A minibinder against a TfoX family protein, edit by edit

The starting design is an 86-residue minibinder that lies against its target, a TfoX family protein from Pseudomonadota, with an N-terminal loop and two helices.

Target sequence: MSDFRAFVEELFAGFGPVRLRRMFGVTGLFANDVIFGLIDEDTIYLKADEALKTELVAEGSVAWVYRFAAEPVAIGSYWRLPEAALDDPDAAAAWARKALAVAEAKAAGKKPKPRNPEVARRS

Starting binder sequence: SEEEEDLDPNKPLSEKQLNAFKRAKENLESEDARRIRKKEKMVKELRARGDLKAAQKLAADVERMKRAIEEVAEDLEEVIDGNSKQ

A model of the two together, with the target as the first chain:
């Protein structure tokens, strides 16, 4: 567990600082207070929309399986980091950037757009 | 024989799978809520002692935890919502 935390932090060092936090029986994977993935049983899963899911599946990814229920359930919002990326930090960073963009786009859909307070004197 | 279904996030859940998933999600939410309540009690205790910097730092951490939990909960809820079509 702690060894895998260090592996994850090193793997994504080129992407940027990541934070790991327990939730829902797994470990959430964060950049700048935005969750972009999670870790379950030493496996990294990335938050994905339909386009990113298609790319990940092409590289052999599978959906996160939620095994905390008596009947396991596949979760379509999270997809495994491709195995090829586990020893290729540049590839891992590229996937992480795409996952972060998905997470930020979801959050941006909920935020009001900023206004130009001083310039917007428009009068 | 009776076999485990292939796991496919696009495949509708059986009623058994859906009920088990809802129960597990609720149980894990309750565990996270208990952890949060403990931290909220600690915030109150720190404030009562006058340790306001520590209280503010822990309160901010609690709010980040709540937001993260809510985001994952929404992702898990989509499984339930996606399965509610006829």

All structures and effects described here come from computation, and none has been measured experimentally.

The binder's loop lays L7, P9 and L13 along the target's stretch from A63 to W79. Helix 1 brings F21, A24 and L28 to a patch that includes the target's Y66, F68 and F24. Helix 2 surrounds that same F24 with I69, V72, A73 and L76, and forms salt bridges on either side, from D61 to the target's R21 and from D75 to its K47 and K106.

The first variant combines Q17E and D75E, and is expected to reduce affinity relative to the start. Binder Q17 rests against the target's E71, so a glutamate there puts like charges together. In helix 2, E75 keeps the salt bridges to the target's K47 and K106 but loses its packing and hydrogen bond with Y78. Either change could be responsible, and neither is kept.

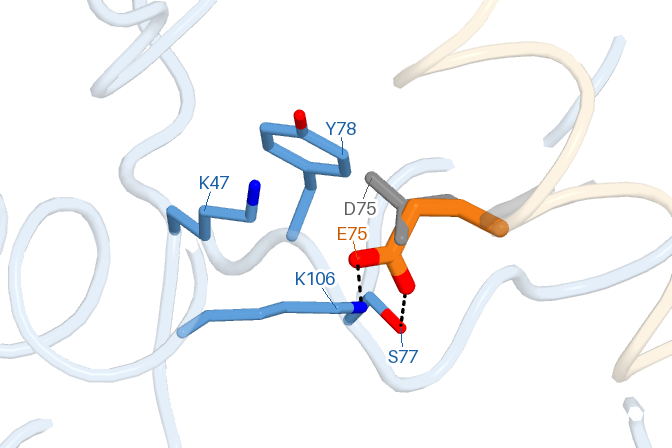
D75E with target K47, S77, Y78 and K106, showing the old side chain in gray, the new one in orange and target residues in blue. In every panel, a dashed line is a polar contact in that particular model; the discussion ignores those that don't recur across predictions.

A73W, in helix 2, gives a predicted loss. The tryptophan touches the target's F24 as the alanine does, but binder L28, E29 and A68 lose contact with the target's F68, F24 and M23, respectively. The large ring probably crowds an already well-covered site, and alanine stays.

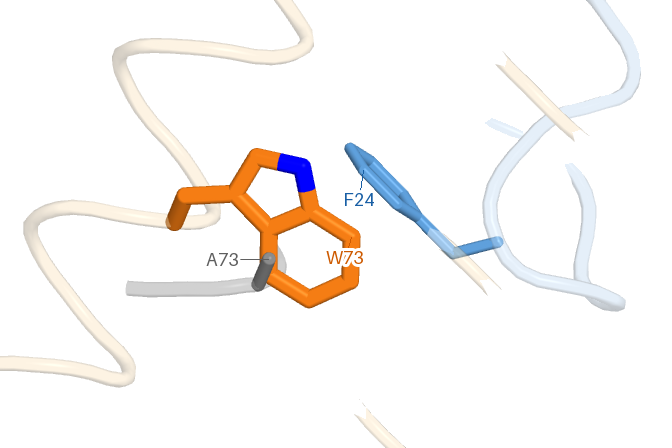
A73W beside target F24.

With R64W, predicted affinity is about the same. Binder R64, in helix 2, touches the target's D33 and sits near the like charge of R21. Tryptophan removes that repulsion, lies against the target's R19, R21 and F30, and hydrogen bonds to D33. Farther along the helix, however, D75 and E78 let go of the target's S77, which may cancel any benefit. The edit is not carried forward.

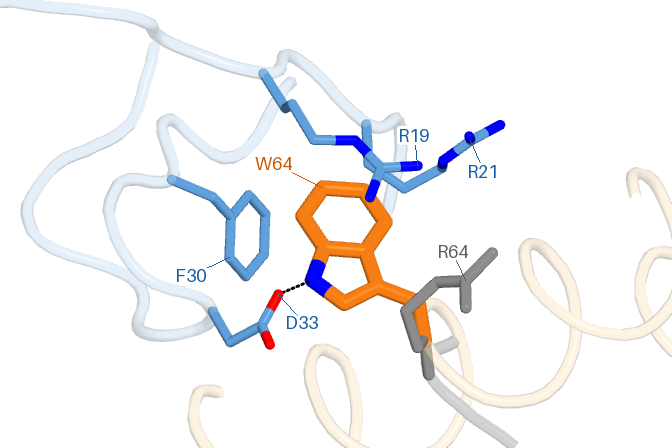
R64W among target R19, R21, F30 and D33.

A68V, one turn along helix 2, is expected to reduce affinity and is dropped. Valine meets the same target residues as alanine, M23 and F30, so the contacts do not explain the loss. A beta-branched side chain may be too bulky here, and it is also less suited to a helix.

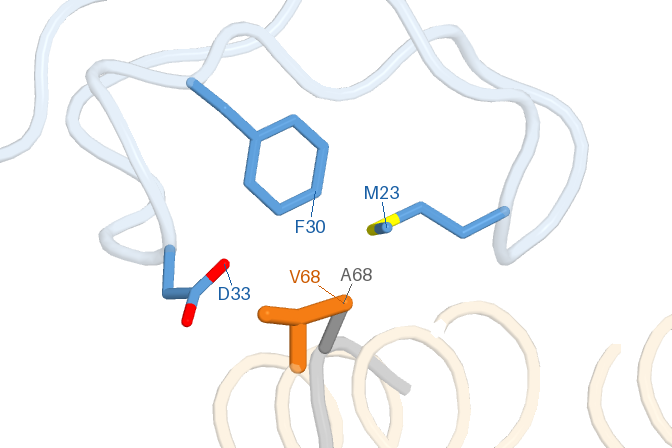
A68V with target M23, F30 and D33.

Reversing a charge with R64D leaves predicted affinity essentially unchanged. The aspartate forms salt bridges with the target's R19 and R21 but lies near its D33, and binder E78 loses its hydrogen bond to target S77. Because this patch carries both charges, either sign seems to bring some repulsion along with its attraction. The start remains the best design so far.

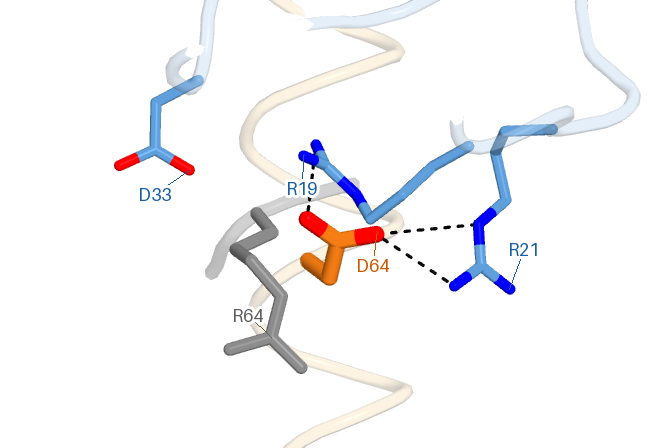
R64D with target R19, R21 and D33.

D75E on its own makes no appreciable difference to predicted affinity and is not kept. The longer acid still reaches the target's K47, K106 and Y78, although the contacts of binder positions 75 and 78 with target S77 lapse. This suggests that the first variant's loss comes from Q17E, alone or in combination with D75E.

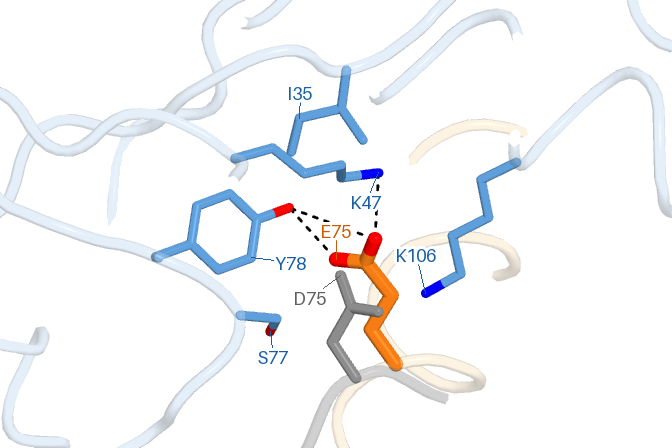
D75E with target I35, K47, S77, Y78 and K106.

L28H, in helix 1, brings a predicted gain. Histidine preserves the leucine's contacts with the target's F24, Y66 and F68, reaches G25 as well, and hydrogen bonds to Y66. Binder A24 also settles against that tyrosine and hydrogen bonds to it through its backbone. A flat ring with polar nitrogens plausibly suits this site because it can both lie among aromatic rings and partner a hydroxyl. This becomes the best design so far.

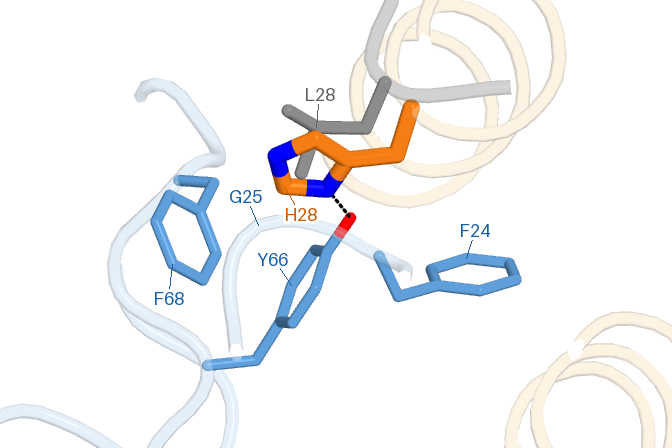
L28H with target F24, G25, Y66 and F68.

Added to that design, Q17A is expected to enhance affinity and is carried forward. The glutamine leans on the target's E71, whereas alanine makes no steady contact, and binder K16 loses its salt bridge to the same glutamate. Lost contacts do not readily explain a gain. Alanine may stabilize helix 1, or spare the target's E71 an awkward neighbor, which would also fit the variant containing Q17E.

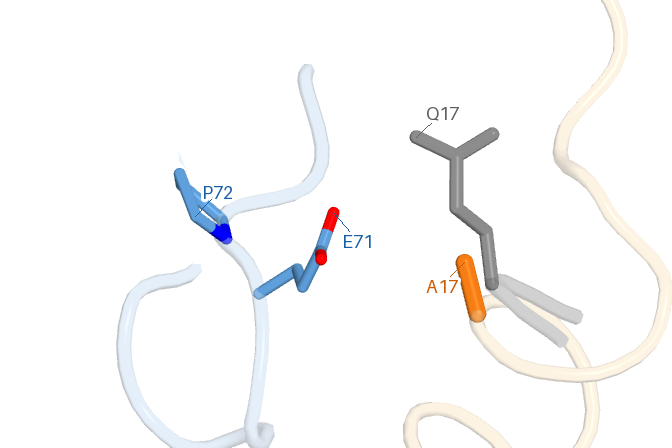
Q17A near target E71 and P72.

The next variant pairs E74W with L76V, and the predicted loss is large. In the best design so far, binder E74 has no steady partner, while L76 sits against the target's F24, W64 and I75. The variant cannot be placed reliably on the target, so its contacts are unknown. Shortening the leucine could loosen a hydrophobic cluster, but the new tryptophan could also be at fault. Both edits are discarded.

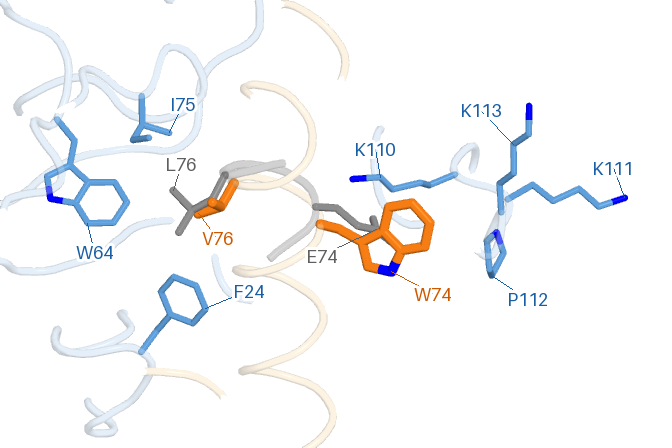
L76V and E74W with target F24, W64, I75, K110, K111, P112 and K113.

R64W returns, now alongside H28 and A17, and this time is expected to reduce affinity. Here binder R64 has a salt bridge to the target's D33, despite lying near R19. Tryptophan touches the target's R19, F30 and D33 with no polar bond to replace that bridge, and binder H28 loses a hydrogen bond to the backbone of target F24. The arginine seems to have more to lose in this setting, and it stays.

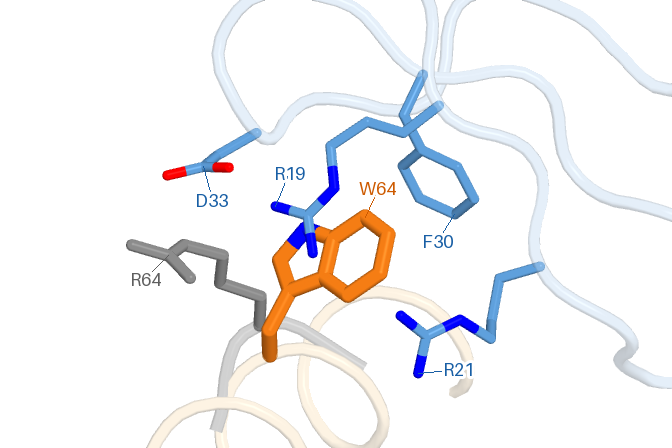
R64W with target R19, R21, F30 and D33.

K25F, in helix 1, produces a large predicted loss and is set aside. The lysine only grazes the target's F24 and Y66, while phenylalanine rests directly on F24. Binder H28 loses its hydrogen bond to that residue's backbone, and binder M65 leaves the target's R21. New salt bridges from binder E4 and K16 to the target's R67 and E71 do not compensate. As with A73W, an extra ring beside F24 may disturb the surrounding fit.

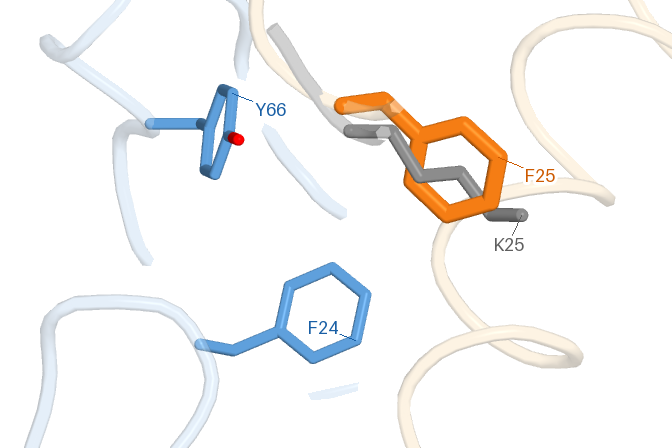
K25F beside target F24 and Y66.

Together, A20S and E71D are expected to enhance affinity. Binder A20 hardly reaches the target's A69 and A70, but serine contacts A70 and hydrogen bonds to its backbone, and the backbone of binder K25 gains a hydrogen bond to target Y66. In helix 2, the shorter D71 retains a salt bridge to the target's K110 while losing contact with I35. The serine's bond is a tempting explanation, but no variant separates the edits. Both enter the best design so far.

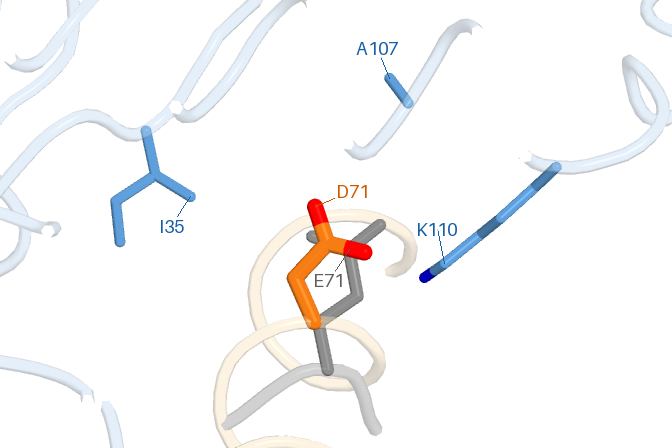
Binder E71D with target I35, A107 and K110.

A68G with I69V yields a predicted gain, and both are carried forward. Glycine largely withdraws from the target's M23, F30 and I35, which the alanine touches, while valine keeps the isoleucine's contacts with M23 and F24. Binder R64 and D71 now reach the target's R19 and I35, whereas binder A17, M65 and V72 lose contacts with its E71, F30 and M23. Smaller side chains may let helix 2 seat more comfortably, consistent with A68V, though neither edit can be credited alone.

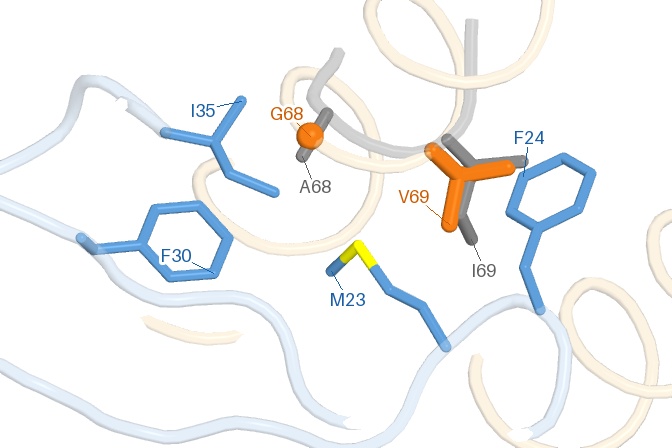
A68G and I69V with target M23, F24, F30 and I35.

Restoring the original leucine with H28L is expected to reduce affinity. It still lies against the target's F24, Y66 and F68, but the G25 contact goes, as do the hydrogen bonds to Y66 from this side chain and from the backbone of binder A24. The reversal supports the idea that polar bonds to the tyrosine underlie the advantage of histidine, which stays.

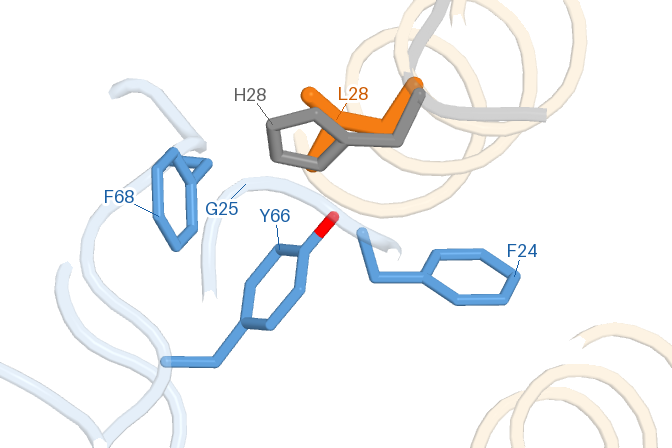
H28L with target F24, G25, Y66 and F68.

E2Q, near the binder's N terminus, is predicted to be about neutral and is not adopted. Neither side chain holds a steady contact with the target. Binder S20 no longer rests against target A70, at no evident cost.

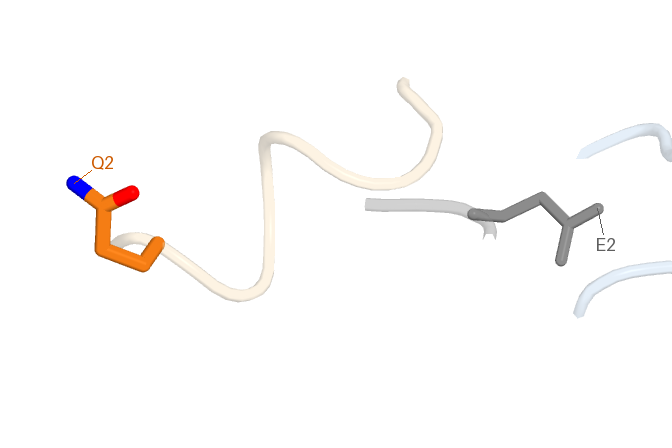
E2Q, with the old binder laid onto the new pose and no target residue close enough to draw.

For E4I, in the same tail, the prediction is again little change, and the glutamate stays. Neither the acid nor the hydrophobic replacement engages the target consistently, which suggests that the tip of the binder contributes little.

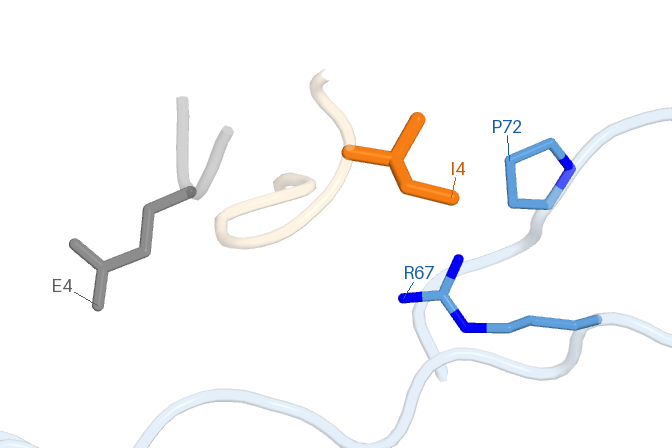
E4I with target R67 and P72, the old binder laid onto the new pose.

The best design overall carries Q17A, A20S, L28H, A68G, I69V and E71D. Its interface is modelled with confidence, and it shows a large predicted gain in affinity over the start.

Final binder sequence: SEEEEDLDPNKPLSEKALNSFKRAKENHESEDARRIRKKEKMVKELRARGDLKAAQKLAADVERMKRGVEDVAEDLEEVIDGNSKQ

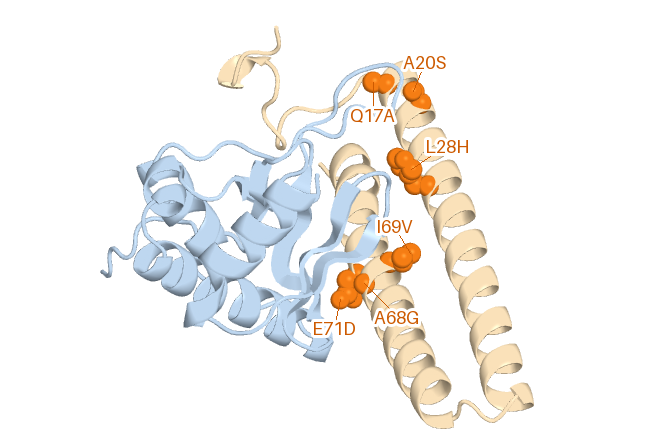
The whole final complex, with the target in pale blue, the binder in pale orange and side chains that differ from the start as orange spheres.

The predictions favor a binder that fits closely around the target's F24, Y66 and F68 without overfilling the space. Binder F21, A24, V69, V72, A73 and L76 supply the hydrophobic surface, and L7, P9 and L13 extend it along the target's loop, although most of these positions are never varied. Position 28 does better with histidine, which both packs and hydrogen bonds, than with leucine. Small residues are favored at binder positions 17, 68 and 73, and serine at 20, with the caveat that S20, G68, V69 and D71 are supported only by paired edits. At binder position 75, either acid serves the target's K47 and K106, while neither tryptophan nor aspartate improves on arginine at 64. The predictions disfavor aromatic bulk at binder positions 25 and 73, valine at 68, the combination of E74W and L76V, and probably an acid at 17 facing the target's E71.